Designing a minibinder against 2,5-dihydroxypyridine 5,6-dioxygenase

The target is 2,5-dihydroxypyridine 5,6-dioxygenase, a ring-opening enzyme from Pseudomonadota bacteria. The site of interest spans a helix and nearby parts of the fold, including several loops, and mixes aromatic side chains with charged ones.

The target sequence: MAVSDDHRLAMWRGVLELCRLQSSEGVIVLTSETSHPQNVDAALRAALSFGTRAFRVELPPLAPHQPGSDRTAHLGATPLSGNPLAVGLLKQADLVIDLMGLLHSPEQLDILAAGTRILMVVEPPEILARLMPTEDDKRRVMAADARLRAARTMHVTSAAGTDLVLPLGQFGTLPEYGYADEPGHWDHWPSGFISTWPAERSAQGRVVIDVGDMLFPIKRYVESAPIVLDVRDGYITRIDGGFEAAYLRRYLESYRDPDAYAVAHVGWGLQPKAAWTALGARDKQQSLGMDARSFYGNFLFSTGPNAEAGGNNHSACHVDIPMSRCSVSLDGEPIVTDGEIVAADQRLDHGASR

The starting minibinder, 79 residues long: KYLTLKEIQTEKFGIKLEKEFSKLTLEELVEIFILVDEYYADINPFKVDVKKFKTLNDFLDYVIKWNEENYGIYGRRYR

Predicted complex (target, then binder):
């Protein structure tokens, strides 16, 4: 569905209001030549309409992945790497609107630590329009965050055969609700999920990625047969299944890094407007896949690094695996049951929709 | 220097371009489709009409042409 120019401007103004943007604040719209031009235009015009002196900064894009190159050749570096002038400039802003998708870097953490808040937006306007953040999204994500911070054990089960125990407490949590309203906060639009990391070397059990579940950044549904993962002492030790299992096995092997097999962040989705079928409805190269990651009642499993959380795993190989129809409990208390949010404080407001 | 898709298959993975497409093993097919996904061609291996391709070379020509028509060799298009 096409989004008109006036609608794009109204959406962006609405999100910047949620970010609590003030006319006195410094705003930088961070772009590359590959940023979606309608997002660049709307973000800048919306920020200026608050009376700020917002301006655009353009950095060179991340180089496209060359087929057949070493899989680690461009992971871990961004246009901010070794660029103290750009970092110093961004640290002086109150809000950075990141339209180029700079993730998981020491430079980003340094900018946040200076008090700059960052809102990342890389999905196309049609997805942004469908997945507008709300204050209720924040309320539900922060309620989930409070329960997750207090939990000592997450247990995940499914009819497909998942039975995974995740000791918690070593790491903090990562609430993502779709806007950046506090100094030093990072978030992205679209969003709506909560995650944490299990204690290092502690996850135990079995994960069954069922037919219809997804693999990112691979951007494929599991279609041939379920993938069965054996997890021992925090690591995947066996991967069985059909074509997609063989694909996943070769993908992980290509990094030549044992730490690629670690269980990484885990969590669940709280975005009721997210669509499980979104990956299948368009050219997969046009979407980051936030629908799948934030899907209301999913279980989001992942592999690889925990360095973002302060852990010891610096692997460049990170796979996100959103899974449907799982049950998630925290210290025996049900949060998600068979793909449905059952925790009352995380359910959609009754007056919004049934 | 960037290698062509065909050079990558022969130089890094050792799969001969003249190999009959129908005789590719599961492991060979996985290797090919990892590369196809990296090349940003949106080709579903379960929907590919295998009768269109006699050899791996025929299939890789299809992938290259598809990419040139939709994304260009080293970039993305916004749509």
């Amino acid at each position: 569905m096409a989004v008109s120019d006036d609608h794009r401007l109204a959406m962006w103004r609405g999100v910047l209001e949620l970010c609590r943007l003030q006319s006195s604040e410094g705003v930088i719209v961070l772009t590359s030549e590959t940023s979606h031009p309608q997002n660049v235009d709307a973000a800048l015009r919306a920020a200026l309409s608050f009376g700020t002196r917002a301006f655009r900064v353009e950095l060179p894009p991340l180089a496209p992945h060359q087929p057949g190159s070493d899989r680690t050749a461009h992971l871990g570096a961004t246009p901010l790497s070794g660029n103290p002038l750009a970092v110093g400039l961004l640290k002086q802003a109150d809000l950075v609107i990141d339209l180029m998708g700079l993730l998981h870097s020491p430079e980003q953490l340094d900018i946040l630590a200076a008090g700059t808040r960052i809102l990342m937006v890389v999905e196309p306007p049609e997805i942004l329009a469908r997945l507008m953040p709300t204050e209720d999204d924040k309320r539900r994500v922060m309620a989930a965050d409070a329960r997750l911070r207090a939990a000592r054990t997450m247990h995940v089960t499914s009819a497909a055969g998942t039975d995974l125990v995740l000791p918690l407490g070593q790491f903090g949590t990562l609430p993502e609700y779709g806007y950046a309203d506090e100094p030093g906060h990072w978030d992205h639009w679209p969003s709506g999920f909560i995650s944490t990391w299990p204690a290092e070397r502690s996850a135990q059990g079995r994960v069954v990625i069922d037919v219809g579940d997804m693999l990112f950044p691979i951007k494929r549904y599991v279609e041939s047969a379920p993938i069965v993962l054996d997890v021992r002492d925090g690591y995947i030790t066996r991967i069985d299944g059909g074509f997609e299992a063989a694909y996943l096995r070769r993908y992980l092997e290509s990094y030549r890094d044992p730490d690629a097999y670690a269980v990484a962040h885990v969590g669940w989705g709280l975005q009721p407007k997210a669509a499980w079928t979104a990956l299948g409805a368009r050219d997969k190269q046009q979407s980051l896949g936030m629908d799948a990651r934030s899907f209301y009642g999913n279980f989001l499993f992942s592999t690889g690094p925990n360095a973002e959380a302060g852990g010891n795993n610096h692997s460049a190989c990170h796979v996100d695996i959103p899974m449907s129809r799982c049950s998630v409990s925290l210290d025996g208390e049900p949060i998600v049951t068979d793909g449905e949010i059952v925790a009352a404080d995380q359910r959609l407001d009754h007056g919004a929709s049934r | 220097k960037y290698l062509t898709l065909k050079e990558i298959q022969t130089e890094k993975f050792g799969i001969k371009l003249e190999k009959e497409f129908s005789k590719l093993t599961l492991e060979e097919l996985v290797e090919i489709f990892i590369l196809v996904d990296e090349y940003y061609a949106d080709i579903n291996p379960f929907k590919v009409d295998v009768k269109k391709f006699k050899t791996l070379n025929d299939f890789l020509d299809y992938v290259i042409k598809w990419n040139e028509e939709n994304y260009g060799i080293y970039g993305r298009r916004y749509r």

All structures and binding outcomes here are computational estimates, and none has been measured. Each round alters the baseline, meaning the best design so far.

What happens with aspartate in place of the binder's Glu27 and histidine in place of its Gly72? The calculation favors the pair, which becomes the baseline. The starting design cannot be placed reliably on the target, whereas this one can. Yet neither Asp27, in the binder's second helix, nor His72, in its third, makes a steady contact. The gain is unexplained, and neither substitution can claim it alone.

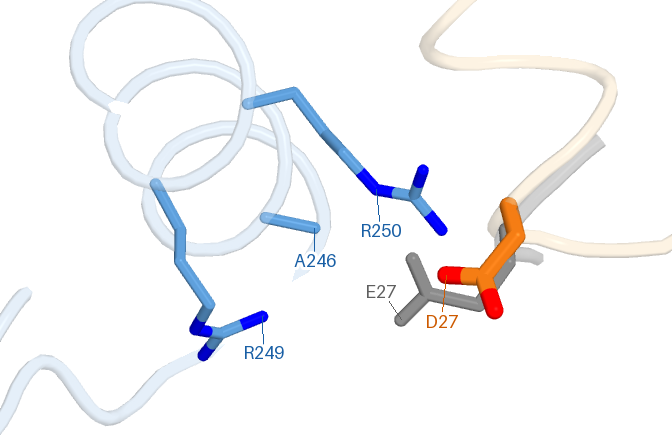
Aspartate in place of Glu27 near target Ala246, Arg249 and Arg250, with the old side chain gray, the new one orange and target residues blue. Here and below, any dashes link polar atoms that lie close in one sampled model; the discussion ignores those that don't recur across predictions.

Does valine in place of Ile8, in the binder's first helix, make a difference? The calculation has no real preference, so isoleucine stays. Both rest against target Pro67, and valine also meets target Gly68, while binder Tyr74 picks up target Pro37. Extra contacts do not automatically improve a design.

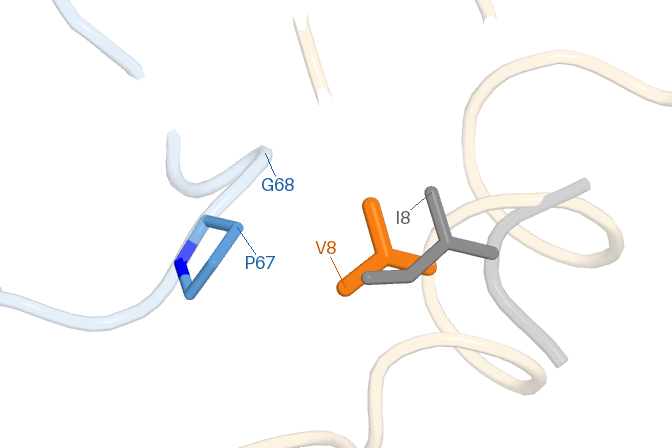
Valine in place of Ile8, beside target Pro67 and Gly68.

How about alanine in place of Val30, in the binder's second helix? This substitution is favored and carried forward. Valine touches target Phe243, Ala246, Tyr247 and Arg250, while alanine keeps only Ala246 and Tyr247. Its neighbors gain, however: binder Leu26 reaches target Ala246, binder Leu29 meets target Phe243, and binder Asp27 forms a salt bridge with target Arg249. The smaller side chain probably lets the two helices settle closer together.

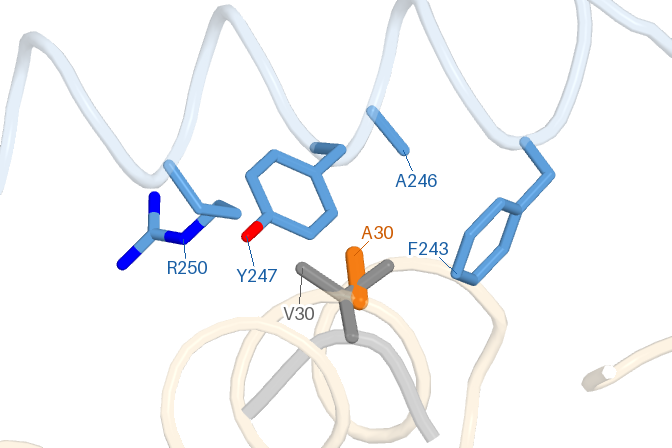
Alanine in place of Val30, with target Phe243, Ala246, Tyr247 and Arg250.

What does methionine in place of the binder's new Ala30 do? It is strongly disfavored by the calculation. Alanine sits against target Ala246 and Tyr247, but with methionine the binder has no dependable placement. A long side chain likely cannot fit between the helices, and alanine remains.

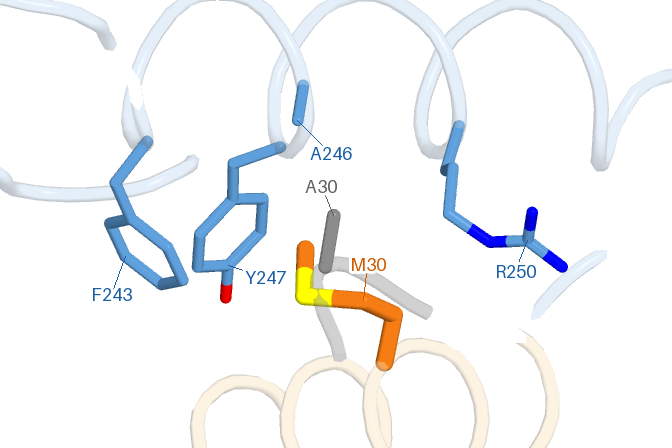
Methionine in place of Ala30, with target Phe243, Ala246, Tyr247 and Arg250.

What if the binder's second helix takes isoleucine in place of Leu26 and arginine in place of Glu31? The calculation heavily disfavors the combination, and it is dropped. In the baseline, Leu26 lies against target Phe243 and Ala246, and Glu31 forms a salt bridge with target Arg250. The variant yields no trustworthy arrangement. Repulsion between arginines is a plausible cause, but isoleucine's different branching could also matter.

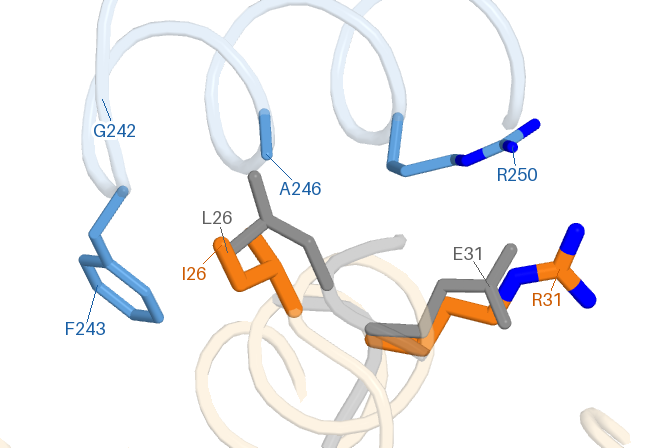
Isoleucine in place of Leu26 and arginine in place of Glu31, near target Gly242, Phe243, Ala246 and Arg250.

And valine in place of Leu26 with arginine in place of Ala30, on the same helix? This pair is also strongly disfavored, leaving the baseline unchanged. The original residues together cover target Phe243, Ala246 and Tyr247, whereas the variant's position is uncertain. Crowding by arginine would fit the methionine result, though this round cannot separate that from the effect of shortening Leu26.

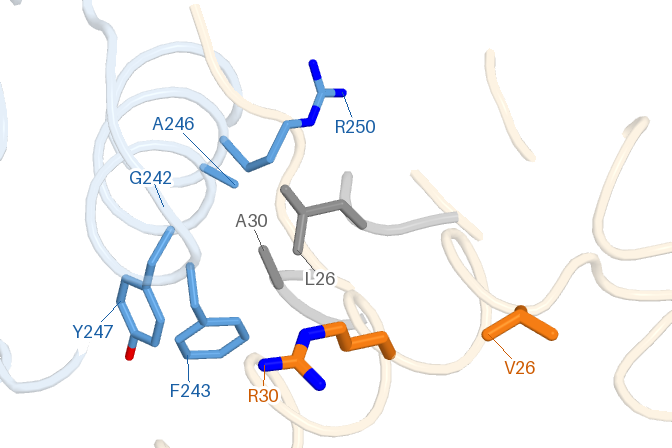
Valine in place of Leu26 and arginine in place of Ala30, overlaid on the baseline pose near target Phe243, Ala246, Tyr247 and Arg250.

How does the binder fare with tyrosine in place of Lys12, in its first helix? It is disfavored by a wide margin, and lysine is retained. Lys12 only grazes target Ser254, yet the tyrosine variant cannot be positioned with confidence. So slight a contact does not explain the loss.

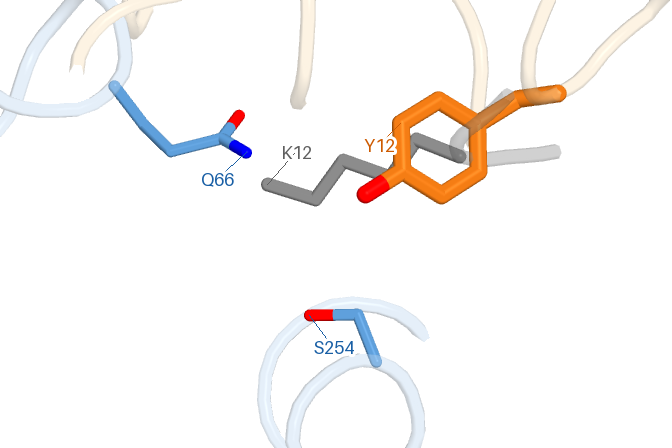
Tyrosine in place of Lys12, overlaid on the baseline pose near target Gln66 and Ser254.

What comes of lysine in place of Glu38, in the binder's second helix? The calculation strongly disfavors it, so glutamate stays. Glu38 rests on target Pro67, and with lysine no convincing complex emerges. That contact says little about charge, but a positive side chain may be unwelcome at a site with several arginines.

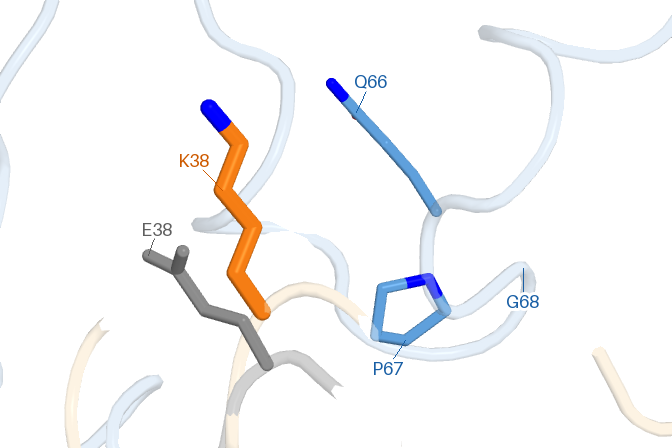
Lysine in place of Glu38, beside target Gln66, Pro67 and Gly68.

What about aspartate in place of the binder's Glu31? The calculation favors this substitution, and it joins the baseline. Both acids lie against target Arg250 and form a salt bridge with it, while elsewhere binder Asn44 regains a hydrogen bond to target Glu223 that was lost when Ala30 arrived. The shorter acid may preserve the charge pairing while letting the binder sit more comfortably.

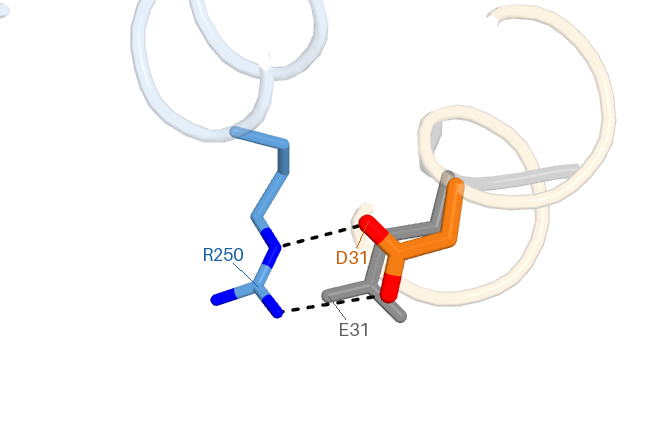
Aspartate in place of Glu31, with target Arg250.

Does tyrosine in place of Phe46, in a binder loop, change things? It is neither favored nor disfavored, and the baseline stands. Both rings contact target Glu223, Ser224, Phe243 and Glu244. Tyrosine adds hydrogen bonds to Ser224 and Glu244, but binder Asn44 loses its bond to target Glu223, so the effects may cancel.

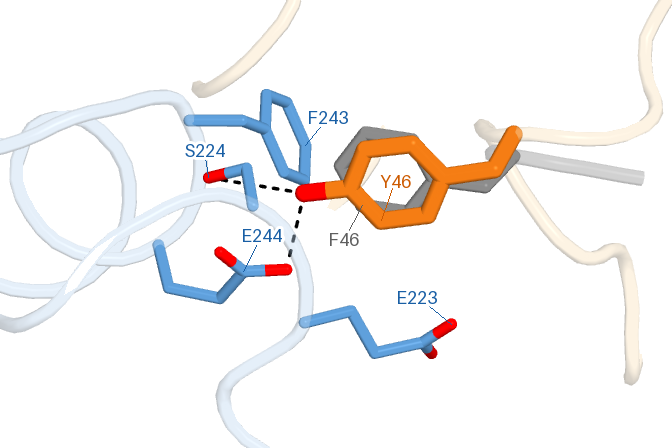
Tyrosine in place of Phe46, among target Glu223, Ser224, Phe243 and Glu244.

What follows from arginine in place of Asp37, in the binder's second helix? The variant is disfavored and set aside. Aspartate forms a salt bridge with target Arg220 and both touches and hydrogen-bonds to target Tyr247. Arginine instead bonds to the backbone of target Pro217 and Ile218. The binder shifts, gaining some contacts but losing others, including those from its Asp42 to target Lys284 and its Ile43 to target Arg220. The acid appears to be an anchor.

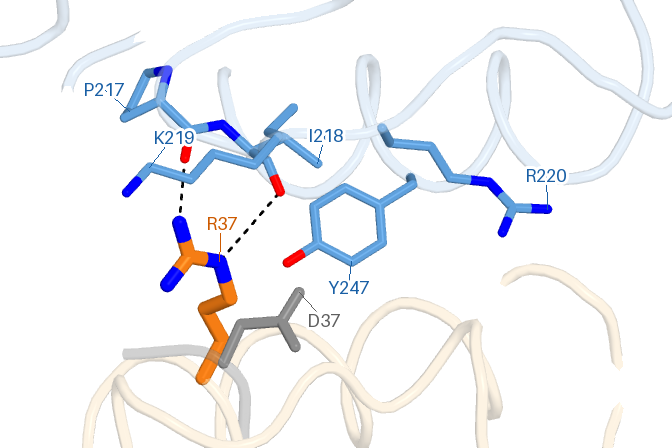
Arginine in place of Asp37, near target Pro217, Ile218, Arg220 and Tyr247.

How does arginine in place of the binder's Phe46 compare? The calculation rates it about level with the baseline, so it is not adopted. Arginine trades the ring's broad contact for packing and a salt bridge with target Glu223 alone. The binder moves, its Lys12 gains a hydrogen bond to the backbone of target Gly68, and its Asn44 lets go of target Glu223. Gains and losses again seem to balance.

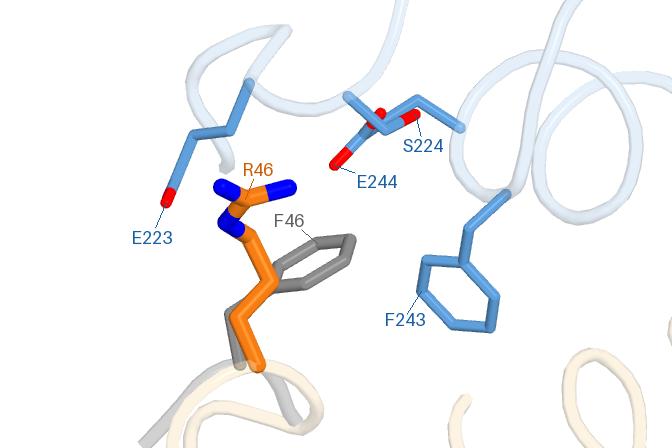
Arginine in place of Phe46, among target Glu223, Ser224, Phe243 and Glu244.

What is the effect of tyrosine in place of the binder's Asp37? It is sharply disfavored, and aspartate stays. The links to target Arg220 and Tyr247 give way to packing against target Ile218, and the binder shifts, with the same gains and losses elsewhere as with arginine at this position. Since a neutral replacement also suffers, losing the acid's interactions probably matters beyond any charge repulsion, and bulk may contribute.

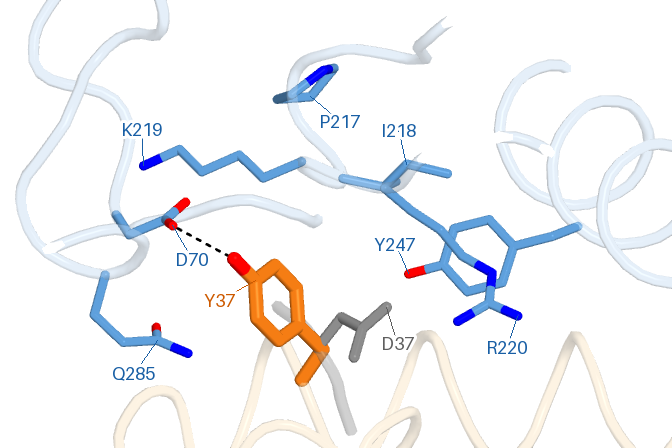
Tyrosine in place of Asp37, near target Pro217, Ile218, Arg220 and Tyr247.

Where does histidine in place of the binder's Phe46 lead? The calculation strongly favors it, and it is kept. Histidine still lies against target Glu223 and Ser224, leaves target Phe243 and hydrogen-bonds to target Glu244, while binder Leu26 loses touch with target Ala246. Tyrosine also bonds to Glu244 with no net benefit, so that bond alone is an unlikely explanation. The smaller polar ring may succeed because it makes the bond while sparing the one from binder Asn44 to target Glu223.

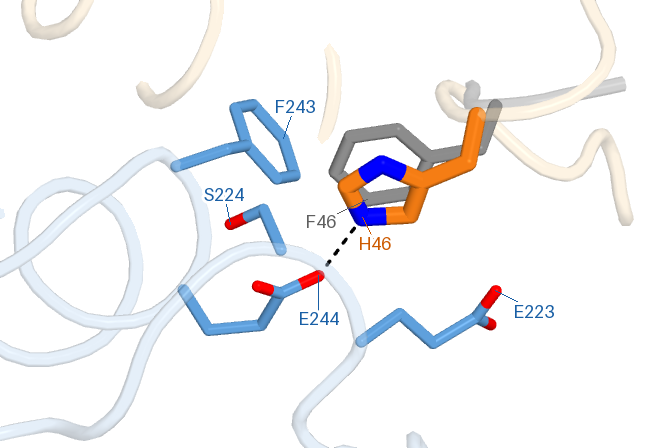
Histidine in place of Phe46, among target Glu223, Ser224, Phe243 and Glu244.

That design is the best overall, carrying Asp27, Ala30, Asp31, His46 and His72. The calculation favors it far above the start and predicts its interface with confidence.

The final sequence: KYLTLKEIQTEKFGIKLEKEFSKLTLDELADIFILVDEYYADINPHKVDVKKFKTLNDFLDYVIKWNEENYHIYGRRYR

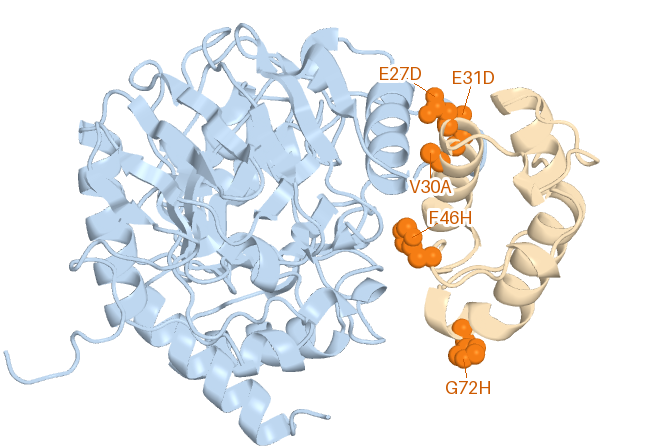
The final complex, with the target pale blue, the binder pale orange and side chains that differ from the start as orange spheres.

Against this target, the predictions favor a binder helix lying close along the target helix that bears Phe243, Ala246 and Tyr247. Binder Leu26, Leu29, Phe33 and Ile34 supply the hydrophobic face, and position 30 does best small, as alanine. Around that face they favor acids: binder Asp27, Asp31, Asp37 and Glu38 pair with target Arg249, Arg250, Arg220 and Arg71, respectively, with aspartate preferred to glutamate at 31. In the following binder loop, histidine is the best residue tried at 46, alongside the hydrogen bond from Asn44. Binder position 8, against target Pro67, accepts isoleucine or valine.

The predictions argue against bulk at binder position 30, arginine or tyrosine at 37, lysine at 38 and, for unclear reasons, tyrosine at 12. Replacing Leu26 or putting arginine at 31 also looks risky, although those substitutions appear only in pairs.